# Reading an antibody interface on a DUF4298 protein

The target is a DUF4298 domain-containing protein from Oligella, and the sequence shown may be one domain of it. The binding site is mostly helical, with an acidic loop beside a stretch of largely nonpolar surface. The binder is an antibody Fv, numbered sequentially along each chain.

Target sequence: MEQQFKHIKQMEHILNQMNELMETLRTTHAQWAEVQADYDALVSYYGSAQWHADNEAYDRGELPKDLPCGVLSEDAVFNLIAEQQAVAVEFVKLGAEILSK

Starting design: VH: EVQLVESGGALVQPGRSLRLSCAASGFLVRRRRMHWVRQAPGKGLEWVSGITSDEGKTGYADSVKGRFTISRDNAKNSLYLQVNSLRAEDTALYYCVKMKRELKPGGKLASYFDYWGQGTLVTVSS VL: DIVMTQFPLSLPVTPGEPASISCRSSQSLLGFFDANLLDWYLQKPGQSPQLLIYLASNRFSGVPDRFSGSGSGTDFTLKISRVEAEDVGVYYCMQVYGDPTFGQGTRLEIK

All structures and outcomes here are computed rather than measured, so the effects on binding may not hold. Each variant is built on the best design so far, called the template, and compared with it.

## 1. Heavy-chain Gly107→Arg

Gly107, in CDR-H3, hydrogen-bonds to target Gln85 through its backbone. What does a long, positive side chain do here?

Result: The variant ranks better and becomes the template. Arg107 forms a salt bridge with target Asp40 in place of the Gln85 bond, and heavy-chain Leu103 now rests against target Tyr46. Arginine probably helps by reaching a charge that glycine cannot.

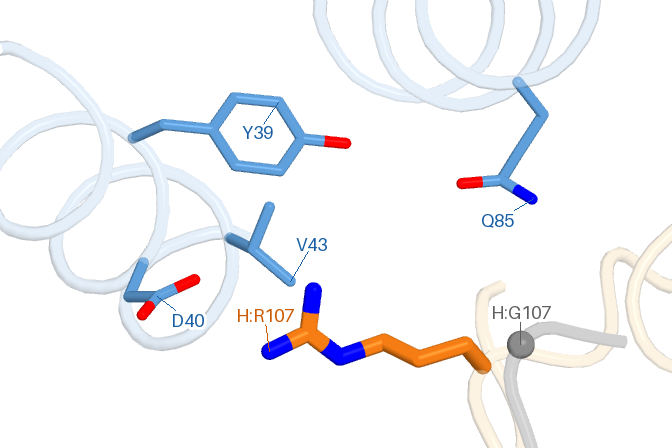
Heavy-chain Gly107→Arg near target Asp40, Val43 and Gln85, with the old residue gray, the new one orange and the target's residues blue. Dashes in these pictures mark polar contacts in a single prediction; the discussion ignores those that don't recur across predictions.

## 2. Heavy-chain Glu102→Tyr

Glu102, in CDR-H3, only grazes target Tyr46 and Phe78. How does an aromatic ring fare beside these two?

Result: It comes out far behind in the prediction. Tyr102 is no more engaged than glutamate, while salt bridges vanish between heavy-chain Arg31 and target Asp59 and between heavy-chain Lys100 and target Glu74. The swap may disturb the loop's shape, since its own contacts do not explain the drop.

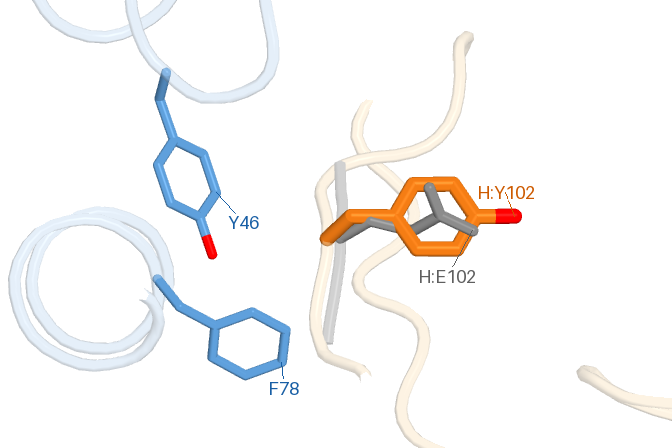
Heavy-chain Glu102→Tyr beside target Tyr46 and Phe78.

## 3. Heavy-chain Asp54→Asn

Asp54, in CDR-H2, hydrogen-bonds to target Ser73 and lies near the like-charged target Asp75. What follows from neutralizing it?

Result: The variant is expected to be a weaker binder. Asn54 keeps the Ser73 bond, but heavy-chain Arg31 loses its hydrogen bond to the backbone of target Leu72, and light-chain Phe32 leaves target Ala82. Any relief of repulsion seems to be outweighed, for reasons the local contacts leave unclear.

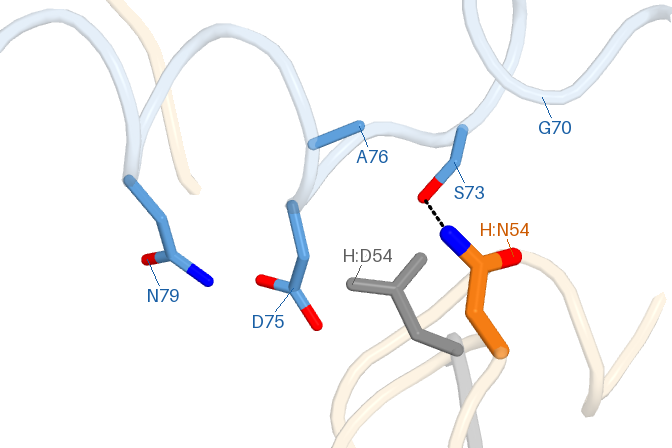
Heavy-chain Asp54→Asn near target Ser73 and Asp75.

## 4. Heavy-chain Arg107→Leu

Arg107 pairs with target Asp40. How does a nonpolar side chain compare?

Result: Leucine ranks worse. The backbone bond to target Gln85 returns, but the salt bridge goes, as does heavy-chain Leu103's contact with target Tyr46. This suggests that arginine's charge and reach matter more than simply having a side chain.

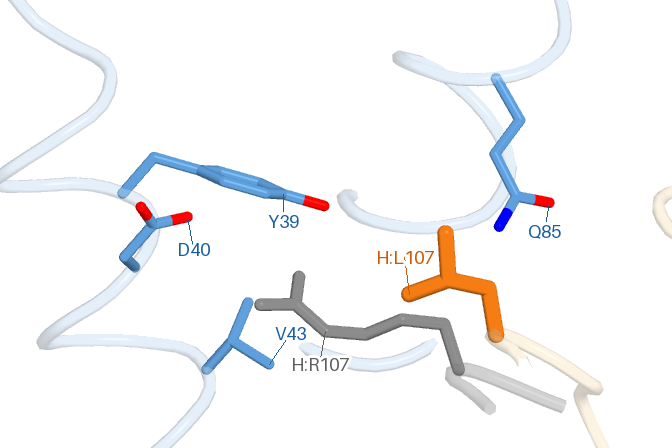
Heavy-chain Arg107→Leu near target Asp40, Val43 and Gln85.

## 5. Heavy-chain Arg32→Lys + Ser53→Thr

In the template, Arg32 of CDR-H1 only brushes target Glu74, while Ser53 of CDR-H2 hydrogen-bonds to target Ser73 and Asp75. What do two conservative swaps change?

Result: The pair is superior by the score, and both swaps carry forward. Lys32 makes a salt bridge with Glu74. Thr53 keeps the bonds to Asp75 and also presses against it, plausibly thanks to its extra methyl group. Either swap could be responsible.

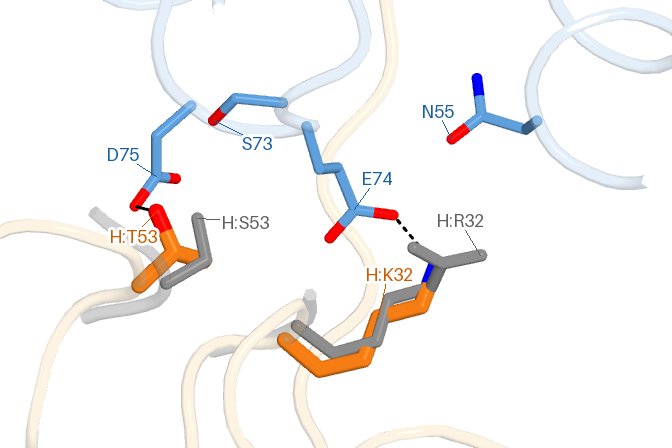
Heavy-chain Arg32→Lys + Ser53→Thr near target Ser73, Glu74 and Asp75.

## 6. Heavy-chain Arg33→Ser + light-chain Phe32→Gly

Arg33, in CDR-H1, forms a salt bridge with target Asp75. Phe32, in CDR-L1, lies against target Ala82, Gln85 and Ala86. What happens when both shrink?

Result: This variant comes out behind in the prediction. Ser33 hardly meets Asp75, and Gly32 only skims Gln85. Losing a charge pair and a nonpolar contact probably explains it, though their shares cannot be separated.

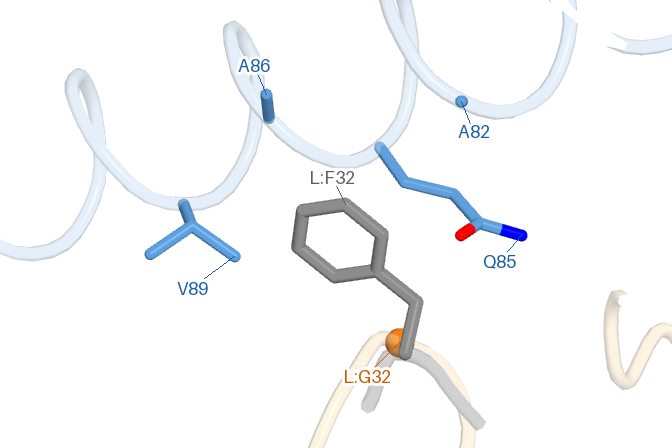
Light-chain Phe32→Gly near target Ala82, Gln85, Ala86 and Val89.

## 7. Light-chain Phe32→Leu

Phe32 covers target Ala82, Gln85 and Ala86. How does a smaller nonpolar residue compare?

Result: A weaker binder is expected. Leu32 retains Ala82 and Gln85 but no longer reaches Ala86. Small alanines leave a shallow surface on the helix, which a broad ring may cover better.

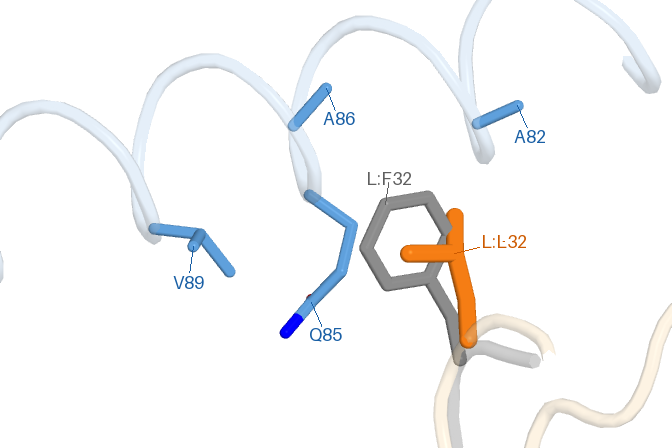
Light-chain Phe32→Leu near target Ala82, Gln85 and Ala86.

## 8. Heavy-chain Asp54→Glu

Asp54 hydrogen-bonds to target Ser73. What is the effect of lengthening it while keeping its charge?

Result: The variant ranks better and is the new template. Glu54 makes only faint contact with Ser73 in this model, so contacts do not explain the gain. Together with the asparagine variant, it hints that an acid suits this position, perhaps with the longer chain holding the charge more comfortably.

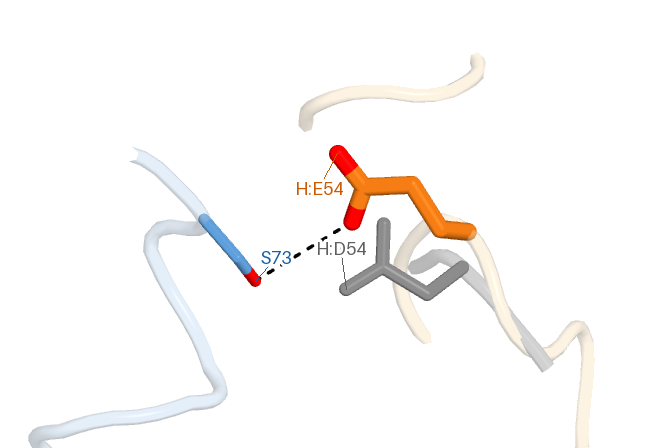
Heavy-chain Asp54→Glu beside target Ser73.

## 9. Heavy-chain Thr53→Tyr + Leu109→Met

Thr53 hydrogen-bonds to target Ser73 and Asp75. Leu109, in CDR-H3, nestles against target Phe78, Ile81 and Ala82. How do a large ring and a more flexible chain fare?

Result: The pair is far inferior by the score. Met109 keeps leucine's partners, whereas Tyr53 leans on Ser73 and Asp75 without hydrogen-bonding to either. The lost bonds are the likelier cause, but neither swap is tested alone.

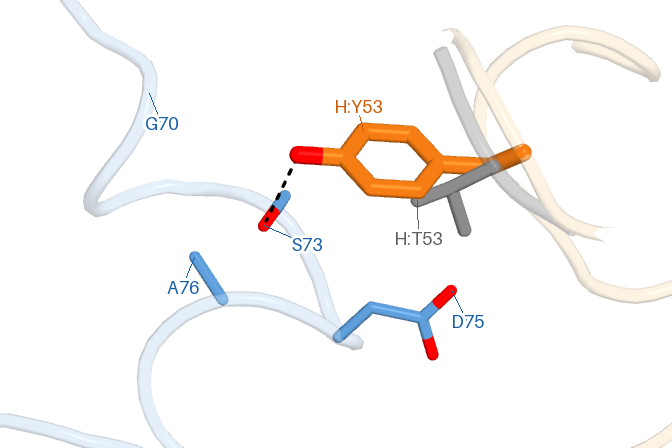
Heavy-chain Thr53→Tyr near target Ser73 and Asp75.

## 10. Heavy-chain Arg31→Tyr

Arg31, in CDR-H1, pairs with target Asp59, lies against Tyr58, and hydrogen-bonds to Asn55 and the Leu72 backbone. What does tyrosine make of this spot?

Result: It ranks far worse. Tyr31 contacts target Tyr58, Cys69, Leu72 and Ser73, and its backbone bonds to that of Glu74. However, arginine's polar links disappear, along with the distant salt bridge from heavy-chain Arg107 to target Asp40. Added packing apparently cannot replace a positive group that donates hydrogen bonds.

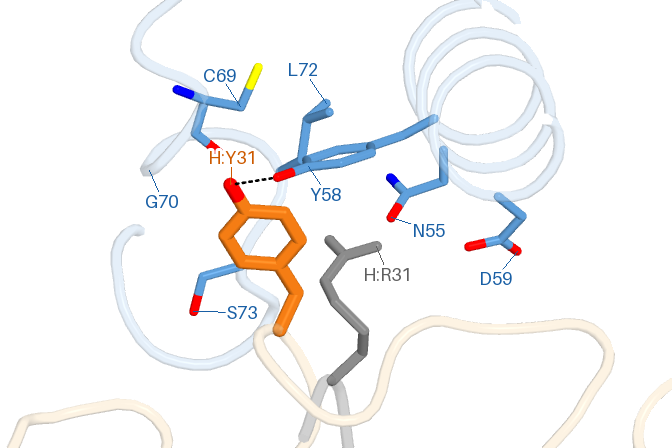
Heavy-chain Arg31→Tyr among target Asn55, Tyr58, Asp59 and Leu72.

## 11. Heavy-chain Glu102→Tyr + Arg107→Ser

Glu102 sits at the fringe of target Tyr46 and Phe78, and Arg107 pairs with target Asp40. How does CDR-H3 respond to losing both charges?

Result: A much weaker binder is expected. Tyr102 again makes little contact, and Ser107 finds no lasting partner. Tyrosine alone is costly in variant 2, so the missing salt bridge need not account for the whole drop.

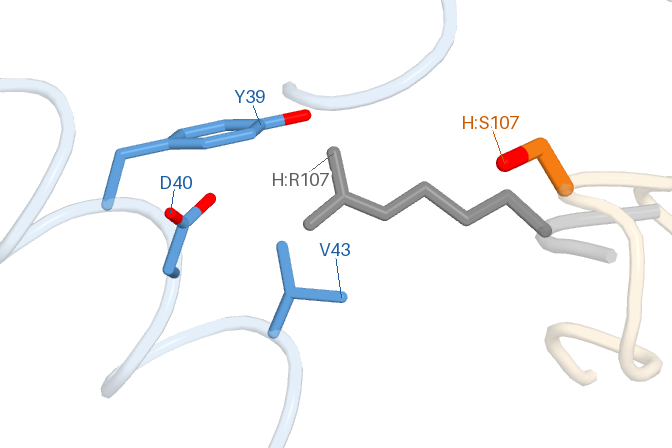
Heavy-chain Arg107→Ser near target Tyr39, Asp40 and Val43.

## 12. Heavy-chain Arg30→Met + light-chain Gly31→Tyr

Arg30, in CDR-H1, hydrogen-bonds to target Tyr58. Gly31, in CDR-L1, has no regular contact with the target. What do these two swaps bring?

Result: The variant comes out ahead in the prediction and becomes the template. Met30 only grazes Tyr58, and Tyr31 only grazes target Ala82. Elsewhere, heavy-chain Glu54 settles against target Ser73, and light-chain Phe33 against target Ile81. The benefit may be indirect and cannot be assigned to either swap.

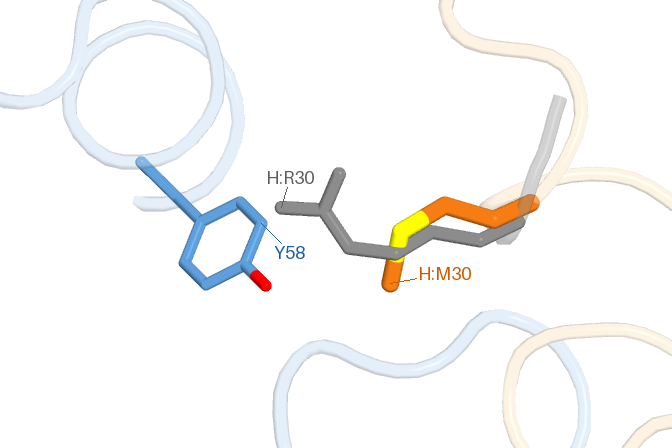
Heavy-chain Arg30→Met beside target Tyr58.

## 13. Heavy-chain Glu54→Pro + light-chain Phe32→Val

Glu54 now hydrogen-bonds to target Ser73, while Phe32 covers target Ala82, Gln85 and Ala86. How do proline and valine compare?

Result: They rank far worse. Val32 keeps the same partners. Pro54 touches Ser73 without a hydrogen bond, and neighboring heavy-chain Thr53 loses hydrogen bonds to target Ser73 and Asp75. Proline may distort CDR-H2, though the smaller valine could also contribute.

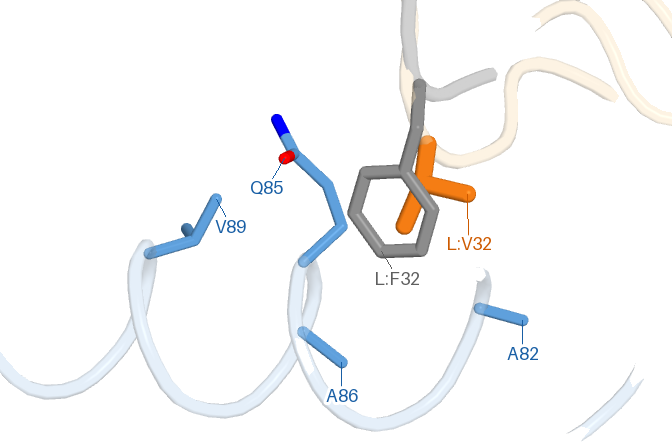
Light-chain Phe32→Val near target Ala82, Gln85 and Ala86.

## 14. Heavy-chain Lys100→Asn

Lys100, in CDR-H3, lightly touches target His52 and Glu74 in this template. What does removing its charge do?

Result: The prediction is about level, and the template keeps lysine. Asn100 only brushes Glu74, while heavy-chain Lys32 gains packing against that residue. With Lys32 already paired to Glu74, the charge at position 100 may be dispensable.

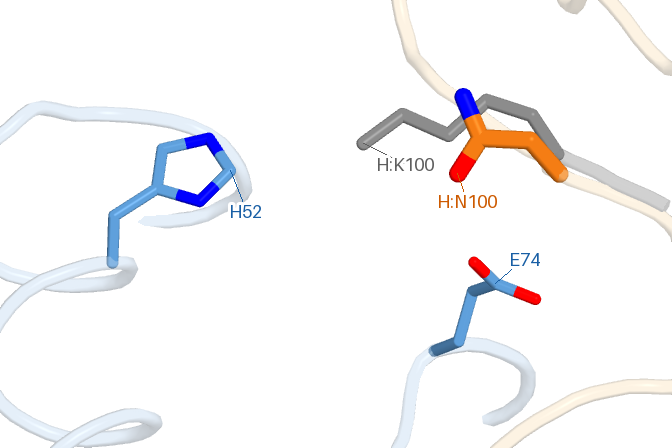
Heavy-chain Lys100→Asn near target His52 and Glu74.

## 15. Heavy-chain Arg33→Phe + Leu109→Phe

Arg33 pairs with target Asp75, and Leu109 rests on target Phe78, Ile81 and Ala82. How does phenylalanine suit these places?

Result: The variant falls far behind in the prediction. Phe33 scarcely contacts Asp75, and Phe109 gains no new partners. The lost salt bridge is a plausible cause, consistent with variant 6, but the extra bulk at position 109 may matter too.

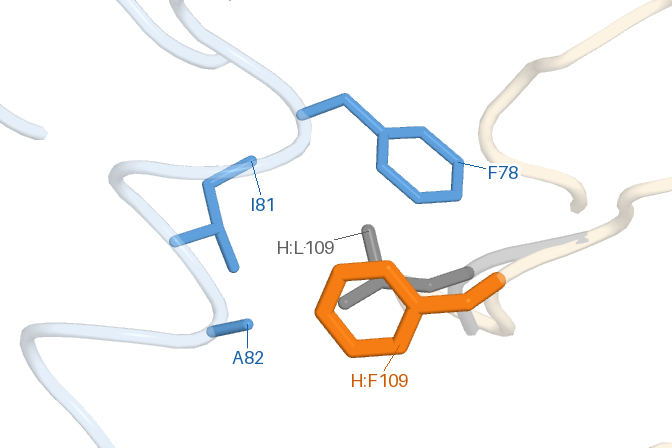
Heavy-chain Leu109→Phe near target Phe78, Ile81 and Ala82.

## 16. Heavy-chain Lys32→Asp + Leu103→Phe

Lys32 forms a salt bridge with target Glu74, and Leu103, in CDR-H3, touches target Tyr46 and Ile81. What follows from reversing one charge and enlarging the leucine?

Result: The pair is far inferior by the score. The complex cannot be modelled reliably, so the new contacts are unknown. Repulsion between Asp32 and Glu74, or crowding by Phe103, could be responsible.

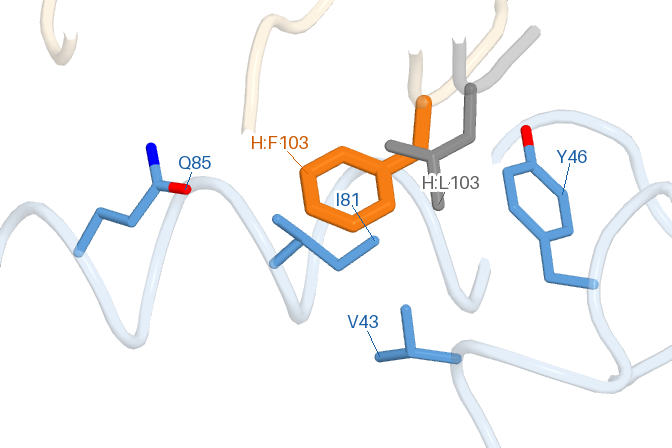
Heavy-chain Leu103→Phe near target Val43, Tyr46, Ile81 and Gln85.

## The final design

The best design is variant 12, which ranks far better than the start and has a confidently predicted interface. It carries heavy-chain Arg30→Met + Arg32→Lys + Ser53→Thr + Asp54→Glu + Gly107→Arg, along with light-chain Gly31→Tyr.

Final sequence: VH: EVQLVESGGALVQPGRSLRLSCAASGFLVMRKRMHWVRQAPGKGLEWVSGITTEEGKTGYADSVKGRFTISRDNAKNSLYLQVNSLRAEDTALYYCVKMKRELKPGRKLASYFDYWGQGTLVTVSS VL: DIVMTQFPLSLPVTPGEPASISCRSSQSLLYFFDANLLDWYLQKPGQSPQLLIYLASNRFSGVPDRFSGSGSGTDFTLKISRVEAEDVGVYYCMQVYGDPTFGQGTRLEIK

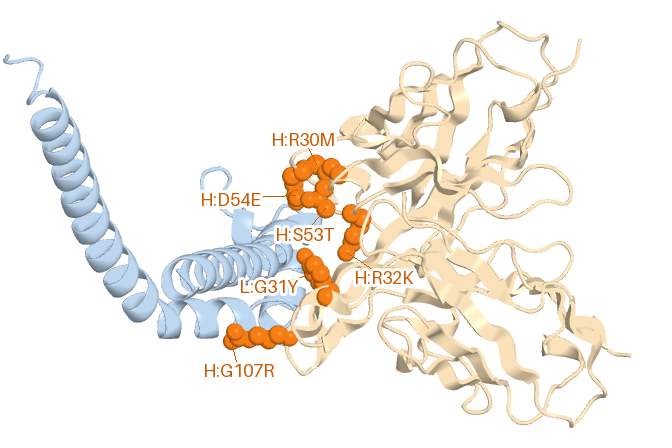
The whole final complex, with the target pale blue, the binder pale orange and side chains that differ from the start as orange spheres.

## What this target wants

The predictions favor positive side chains placed against the target's acids: heavy-chain Arg31 at Asp59, Lys32 at Glu74, Arg33 and Arg101 at Asp75, and Arg107 at Asp40. Positions 31 and 107 have the clearest support, from single swaps. Beside target Ser73 and Asp75, the favored heavy-chain residues are a small hydrogen-bonding threonine at 53 and glutamate at 54.

On the less polar surface, the preferred design sets heavy-chain Leu103 against target Tyr46 and Ile81, and Leu109 against Phe78, Ile81 and Ala82. Light-chain Phe32 and Phe33 cover the helix around target Gln85, with a ring favored over leucine at 32.

The predictions argue against giving up the salt bridges above for packing, neutralizing heavy-chain position 54, or putting tyrosine at heavy-chain 102. Tyrosine at heavy-chain 53, proline at 54, aspartate at 32 and replacements for the CDR-H3 leucines also look unfavorable, although that evidence comes only from paired swaps.